Biochemist: The target is an Imm-5-like domain-containing protein: MIYTTGEELQKHRIPNDIFEHLTTNVPDYNPASKISMLQIIEISGLDVAIWALRAIIGKKKKRKIALEFTIACAEHVLPEFEKDHPNDVRPHKAIEAAKKVLESDTEKNRIMALLAGDVAASSPSCMTAYHAAFTAAASVSPVFAANASARSTGRNWQKTKLIEIIEKY

The starting minibinder is: MSLKELLKNHSSYDVPPLSPEIVIELEKGNYSEVRKLLIKRAVDRMPREKLEYFREFILESRDDLEEELYNLIISFIDEKLRQ

Predicted starting complex, target first:
């Protein structure tokens, strides 16, 4: 359902060694063959799958999945931040603004998320929670934010959540 | 949260103030122009290491961006990197 192709991966300049490992393990591979995101997770692991979000075929689906994953990562770490900084609402507001973009992707809502993220970027807070929450704000490219968010949250939870998001489509 | 409420929150934290141009264009509802100005602001505020990484990502994501916006973002990044 959610997929890329060898052509699309190479268009996005996938590293040679990663590409060869992935495609060697795809049955009857050719450059136009559909490679599901679930196959990428199984064959190459979570890090490659998060990278490959940029290569998802279907511009609207790509954007939506990346934004959903980014928001989920930020929400996962938000309680830890709020425990340590109960009066700092900036990460919560950034996540709220990102969710509004997910619900209704309008220029105004994108502006609201950019403004919320701008305020949140100035917070002197714990790097892990701060980084994840503030990359959840909708940006020019939510795939960039998804990749940045993934570096700061737990790996096993990330894999389960990414699979859950992908399977909804 | 409303736009007015968000602007009040922005001014109440220790954050560099929004330029008068951003505020004026927001009040006009020129959201396309505001988005370009806010992207330039974000680029200007990025540390160099993050900016170089962001540049690579924008290059890789060209097909996802309108041509005018892509060229503008690259221009902002390259101007900042030359400093």
């Amino acid at each position: 359902m959610i997929y890329t192709t060898g052509e699309e991966l190479q268009k996005h300049r996938i590293p040679n060694d990663i590409f060869e490992h992935l495609t060697t393990n795809v049955p009857d591979y050719n450059p136009a063959s559909k490679i599901s995101m679930l196959q990428i997770i199984e064959i190459s692991g979570l890090d490659v799958a998060i990278w490959a979000l940029r290569a998802i075929i279907g511009k609207k689906k790509k954007r939506k999945i990346a934004l959903e994953f980014t928001i989920a990562c930020a929400e996962h770490v938000l309680p830890e931040f709020e425990k340590d900084h109960p009066n700092d609402v900036r990460p919560h507001k950034a996540i709220e603004a990102a969710k509004k973009v997910l619900e209704s992707d309008t220029e105004k809502n994108r502006i609201m998320a950019l403004l919320a993220g701008d305020v949140a970027a100035s917070s002197p807070s714990c790097m892990t929670a701060y980084h994840a929450a503030f990359t959840a704000a909708a940006s020019v490219s939510p795939v960039f934010a998804a990749n940045a968010s993934a570096r700061s949250t737990g790996r096993n939870w990330q894999k389960t959540k990414l699979i859950e998001i992908i399977e909804k489509y | 949260m409303s736009l007015k409420e968000l602007l009040k929150n922005h001014s109440s934290y220790d954050v560099p103030p929004l330029s008068p141009e951003i505020v004026i264009e927001l009040e006009k509802g020129n959201y396309s122009e505001v988005r370009k100005l806010l992207i330039k602001r974000a680029v200007d505020r990025m540390p160099r290491e993050k900016l170089e990484y962001f540049r690579e990502f924008i290059l890789e994501s060209r097909d996802d961006l309108e041509e005018e916006l892509y060229n503008l973002i690259i221009s902002f990044i390259d101007e900042k990197l030359r400093q």

Structural biologist: All the structures and changes in binding here are predicted, not measured.

Biochemist: The first mutant is p.Tyr13Met + p.Arg45Glu. Binder Tyr13 rests against target Arg90 and Val119, while binder Arg45 forms a salt bridge with target Asp118 and hydrogen bonds to its backbone and Ser122. Is binding more or less avid?

Structural biologist: Far less avid, the prediction suggests, with no reliable binding pose. Glutamate probably repels target Asp118, though losing the tyrosine ring may also matter.

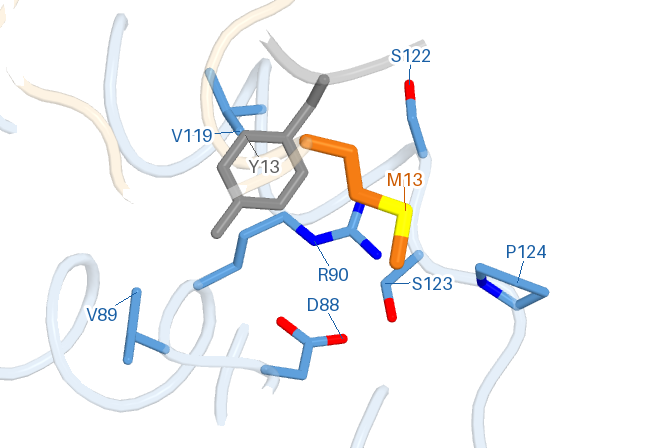
Binder p.Tyr13Met, with the old side chain gray, the new one orange, and target residues including Arg90 and Val119 blue. In every panel, a dashed line is a polar contact in that particular model; the text goes by what most predictions agree on, which may be fewer bonds.

Biochemist: Binder Val15, in a loop, touches target Val119, and Asp64, in binder helix 4, grazes target Arg54, Lys59 and Lys62. Is p.Val15His + p.Asp64Glu deleterious?

Structural biologist: Yes, it is predicted to be deleterious, and the pose becomes uncertain. Polar histidine may suit the hydrophobic contact poorly, but neither replacement is isolated.

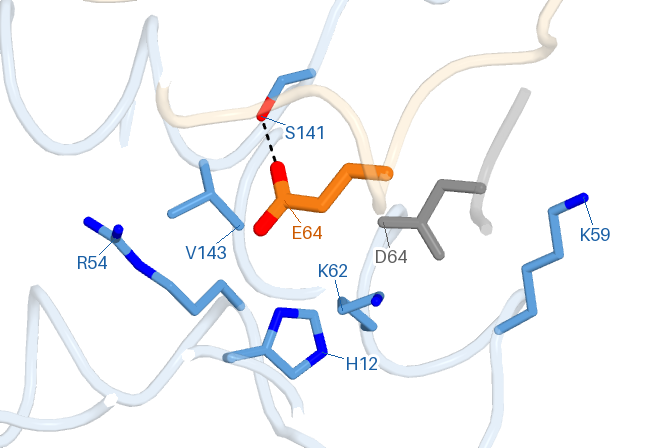
Binder p.Asp64Glu near target Arg54, Lys59 and Lys62.

Biochemist: In binder helix 3, Arg35 pairs with target Glu107, touches Leu114 and lies near Arg110. Binder loop residue Leu65 brushes target Val140. True or false: p.Arg35Ile + p.Leu65Met would outperform the starting design.

Structural biologist: True, it is predicted to, and it becomes the template, the design that receives further replacements. Ile35 nestles against target Ile111 and Leu114, while Met65 only skims target Ala138, Ser139 and Val140. Hydrophobic packing and relief from charge repulsion plausibly outweigh the lost salt bridge, although methionine could contribute.

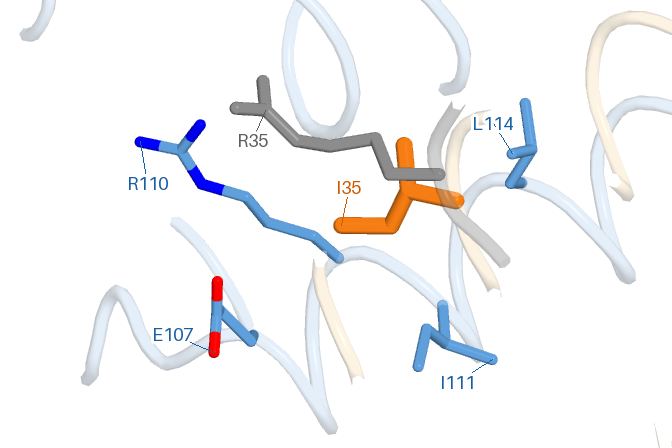
Binder p.Arg35Ile with target Glu107, Arg110, Ile111 and Leu114.

Biochemist: On that same binder helix, Leu38 contacts target Leu114 and Leu115, and Arg45 pairs with target Asp118. What happens to binding with p.Leu38Trp + p.Arg45Gly?

Structural biologist: Predicted binding drops sharply, leaving no dependable pose. Tryptophan may crowd the target leucines, while glycine removes the salt bridge and could loosen the helix.

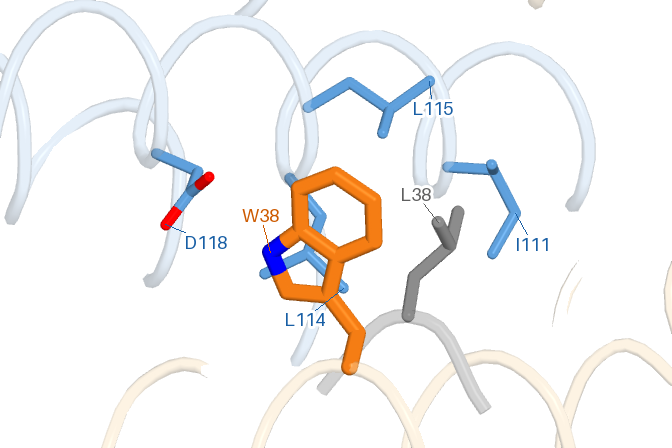
Binder p.Leu38Trp beside target Leu114 and Leu115.

Biochemist: Binder Ile35 sits against target Ile111 and Leu114. Is p.Ile35Val neutral?

Structural biologist: No, it is computed to be highly detrimental, with no trustworthy placement. Valine is only one carbon smaller, so reach seems to matter as well as hydrophobicity.

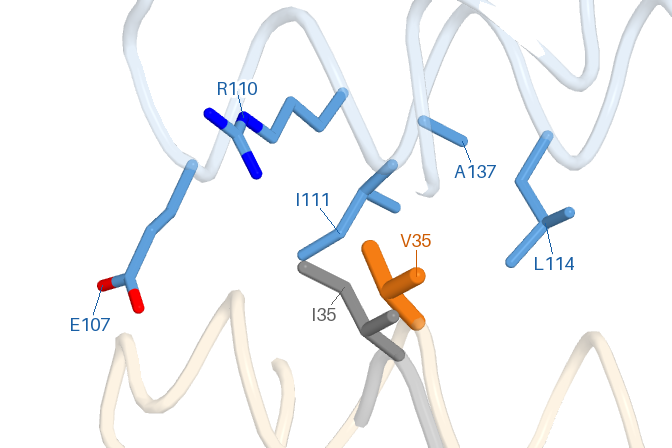
Binder p.Ile35Val beside target Ile111 and Leu114.

Biochemist: In this template, His10 of binder helix 1 touches target Leu115, and binder Asp64 touches target Arg54. Statement: p.His10Ala + p.Asp64Glu would impair recognition. True?

Structural biologist: True, modelled recognition is severely impaired and the pose is unresolved. Alanine may leave a gap, but both mutants containing Glu64 fare poorly, so it is suspect too.

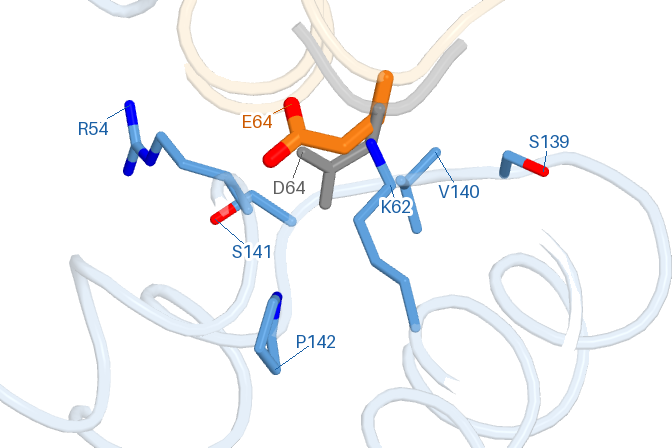
Binder p.Asp64Glu near target Arg54, Lys62 and Ser141.

Biochemist: Ile58, in binder helix 4, leans on target Phe134. After p.Ile58Leu, is binding more or less avid?

Structural biologist: More avid, by the prediction, so this becomes the template. Leu58 has no persistent target contact, so the contacts don't explain the gain. Leucine's greater preference for helices is one possibility.

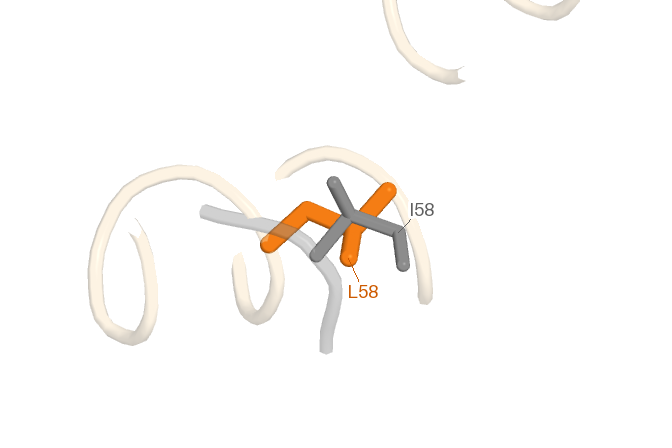
Binder p.Ile58Leu, with no target residue close enough to draw.

Biochemist: Binder Ile35 now contacts target Glu107, Arg110, Ile111 and Leu114, and Phe57, in binder helix 4, contacts target Val143. Is p.Ile35Lys + p.Phe57Gln deleterious?

Structural biologist: Yes, predicted binding weakens. Lys35 pairs with target Glu107 and still touches Ile111 and Leu114, but approaches positive Arg110. Gln57 meets target Phe144, and binder Ser32 loses its hydrogen bond to target Glu107. Charge repulsion is a plausible cost, though the pair doesn't establish it.

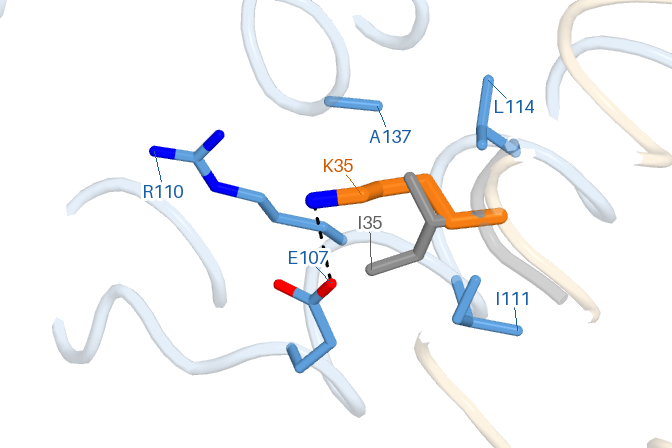
Binder p.Ile35Lys with target Glu107, Arg110, Ile111 and Leu114.

Biochemist: Binder Ile35 covers that same patch, beside binder Leu38 on target Leu114 and Leu115. True or false: p.Ile35Val + p.Leu38Arg would outperform the template.

Structural biologist: False, it is expected to underperform badly, with no credible pose. Valine is already unfavorable alone, and arginine probably adds the cost of burying a charge against leucines.

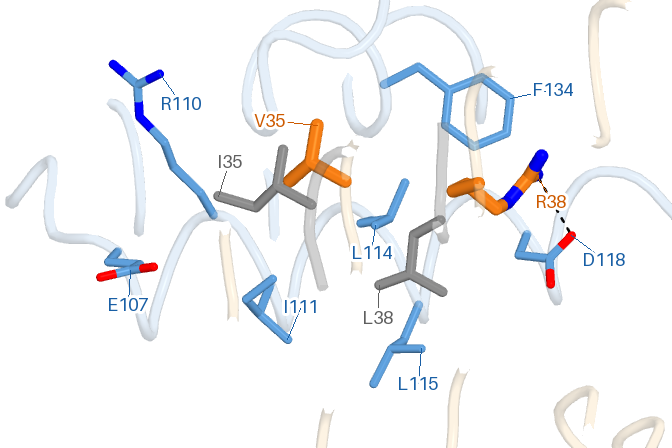
Binder p.Ile35Val + p.Leu38Arg near target Ile111, Leu114 and Leu115.

Biochemist: Leu6, in binder helix 1, lies against target Met112 and Leu115. Arg41, in binder helix 3, makes a salt bridge with target Asp118. Suppose p.Leu6Phe + p.Arg41Phe goes in: what happens?

Structural biologist: Computed binding decreases steeply, and the binder cannot be placed reliably. Phenylalanine may be too bulky at position 6, and it cannot supply the charge at 41.

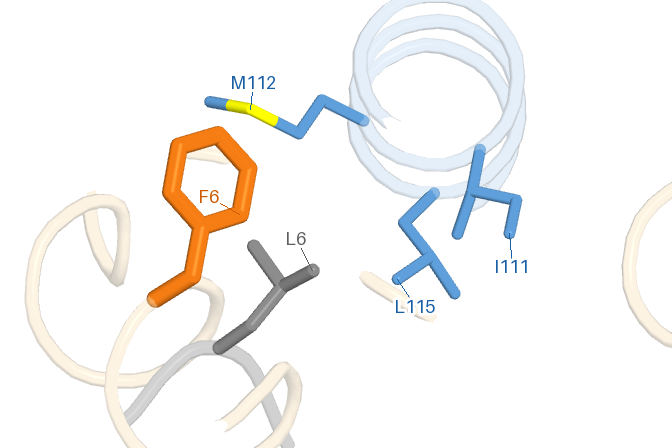
Binder p.Leu6Phe with target Ile111, Met112 and Leu115.

Biochemist: Binder His10 now touches target Leu115 and Val119 and hydrogen-bonds to Asp118, while binder Arg45 engages target Asp118 and Ser122. Is p.His10Pro + p.Arg45Asn neutral?

Structural biologist: No, it is predicted to be very detrimental, with no convincing pose. Proline could disrupt helix 1, and asparagine is uncharged and probably too short to keep arginine's bonds.

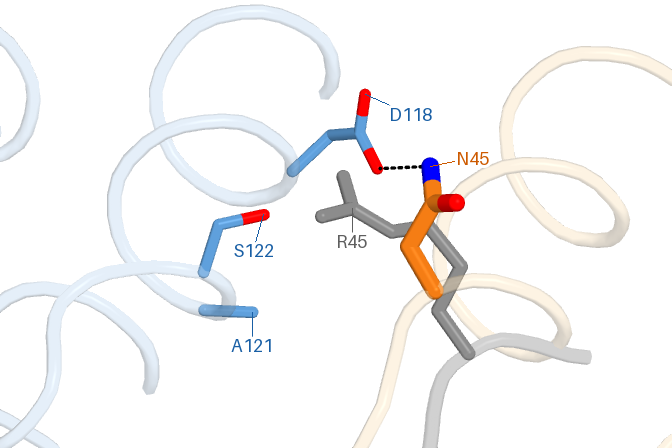
Binder p.Arg45Asn with target Asp118, Ala121 and Ser122.

Biochemist: Binder loop residue Leu18 rests on target Leu115. Statement: p.Leu18Glu would impair recognition. True?

Structural biologist: True, predicted recognition suffers greatly, and no clear pose emerges. A carboxylate presumably gains nothing against leucine to repay the cost of shedding water.

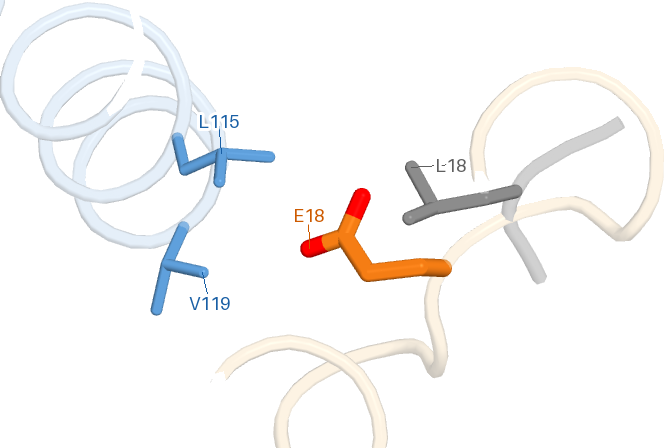
Binder p.Leu18Glu beside target Leu115 and Val119.

Biochemist: Back to binder Ile35, on target Glu107, Arg110, Ile111 and Leu114. After p.Ile35Asn, is binding more or less avid?

Structural biologist: Much less avid, as modelled. Asn35 retains only target Ile111, and binder Ser32 loses its bond to target Glu107, though binder Met1 picks up target Lys93. A short, polar side chain apparently covers too little of the patch.

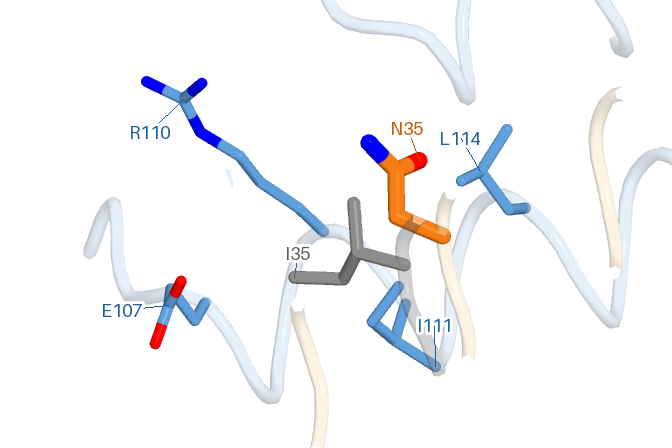
Binder p.Ile35Asn with target Glu107, Arg110, Ile111 and Leu114.

Biochemist: In binder helix 4, Lys50 has no lasting target contact, and Phe57 touches target Val143. Is p.Lys50Arg + p.Phe57Gln deleterious?

Structural biologist: No, it is predicted to be advantageous, and both replacements enter the template. Arg50 reaches target Met127, and Gln57 meets target Phe144. Binder Ile39 and Tyr53 gain contacts with target Ala138 and Phe144, respectively, although binder Ser32 loses its hydrogen bond. The broader packing may explain the gain, but neither replacement can take sole credit.

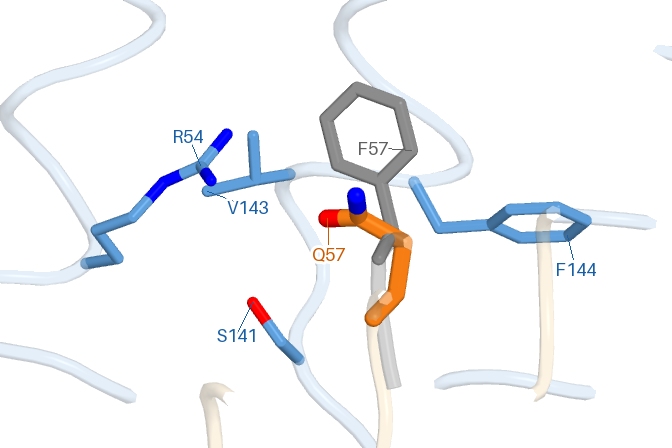
Binder p.Phe57Gln near target Val143 and Phe144.

Biochemist: Leu26, in binder helix 2, touches target Ile111, part of the patch under binder Ile35. True or false: p.Leu26Ile + p.Ile35Lys would outperform the template.

Structural biologist: False, it is expected to underperform. Ile26 makes no consistent contact, and Lys35 touches target Leu114 and sits near Arg110 without a salt bridge. Lost packing and repulsion may both contribute.

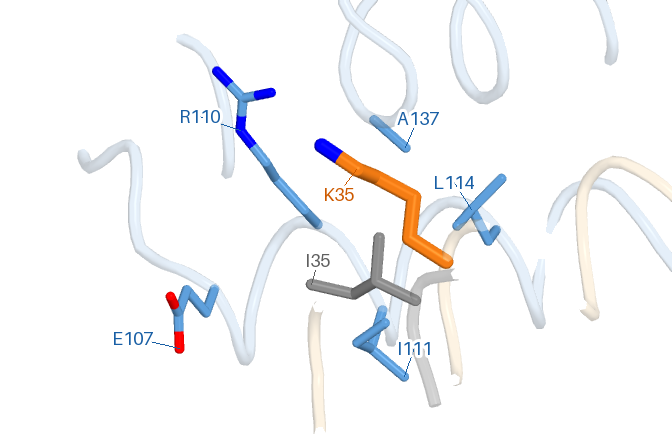
Binder p.Ile35Lys near target Arg110, Ile111 and Leu114.

Biochemist: Arg82, in binder helix 5, has no regular partner on the target. What does p.Arg82Ser do to binding?

Structural biologist: Predicted binding stays about the same, and the template keeps arginine. Ser82 also lacks a partner, although binder His10 gains contact with target Leu115. Position 82 is probably too remote to matter much.

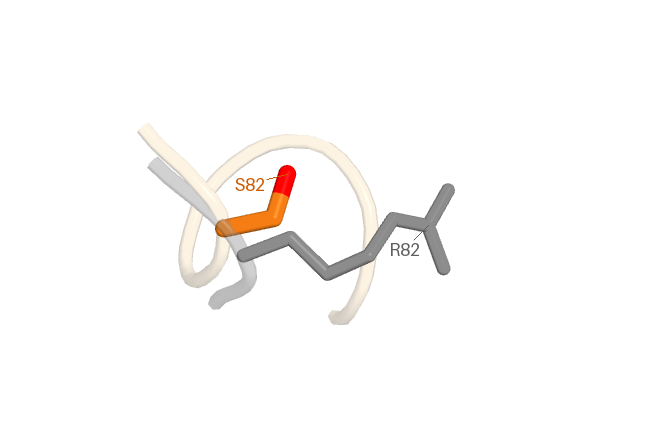
Binder p.Arg82Ser, with no target residue close enough to draw.

Biochemist: With binder Ile35 still on target Glu107, Arg110, Ile111 and Leu114, is p.Ile35Lys alone neutral?

Structural biologist: No, it is computed to be strongly detrimental. Lys35 pairs with target Glu107 and touches Ile111 and Leu114, but again lies near Arg110. Binder Ile39 and Met46 lose target Ala138 and Phe134, respectively, while binder Met1 gains target Lys93. The salt bridge seemingly cannot offset the repulsion and lost packing.

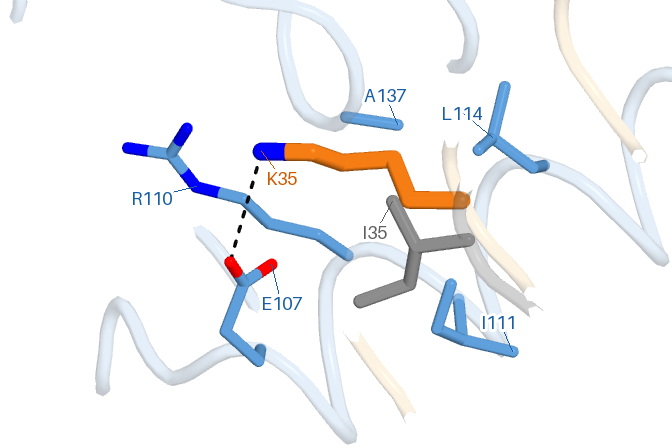
Binder p.Ile35Lys among target Glu107, Arg110, Ile111 and Leu114.

Biochemist: Which design is best overall?

Structural biologist: The template carrying p.Arg35Ile + p.Lys50Arg + p.Phe57Gln + p.Ile58Leu + p.Leu65Met, which has a confidently modelled interface and is predicted to bind far better than the start: MSLKELLKNHSSYDVPPLSPEIVIELEKGNYSEVIKLLIKRAVDRMPRERLEYFREQLLESRDDMEEELYNLIISFIDEKLRQ

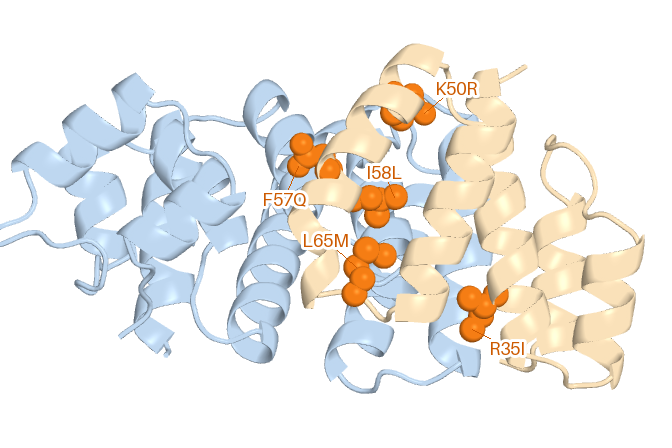
The whole final complex, with the target pale blue, the binder pale orange and side chains that differ from the start as orange spheres.

Biochemist: What does this target want from a binder?

Structural biologist: The predictions favor aliphatic side chains over target Ile111, Met112, Leu114 and Leu115, supplied by binder Leu6, Leu18, Leu26, Ile35 and Leu38. The clearest evidence is at binder position 35, where isoleucine beats valine, asparagine and lysine, and at 18, where leucine beats glutamate.

They also favor keeping binder His10, Arg41 and Arg45 to give target Asp118 hydrogen bonds and positive charge, though that rests on paired replacements. In binder helix 4, they prefer Leu58 and the combination of Arg50 and Gln57, with aromatic Tyr53 and Phe54 against target Phe144.

They disfavor charged or shorter side chains on the hydrophobic patch, even where a salt bridge to target Glu107 is available. Less certainly, they disfavor bulky rings in place of the interface leucines, and glycine or proline in the contacting helices.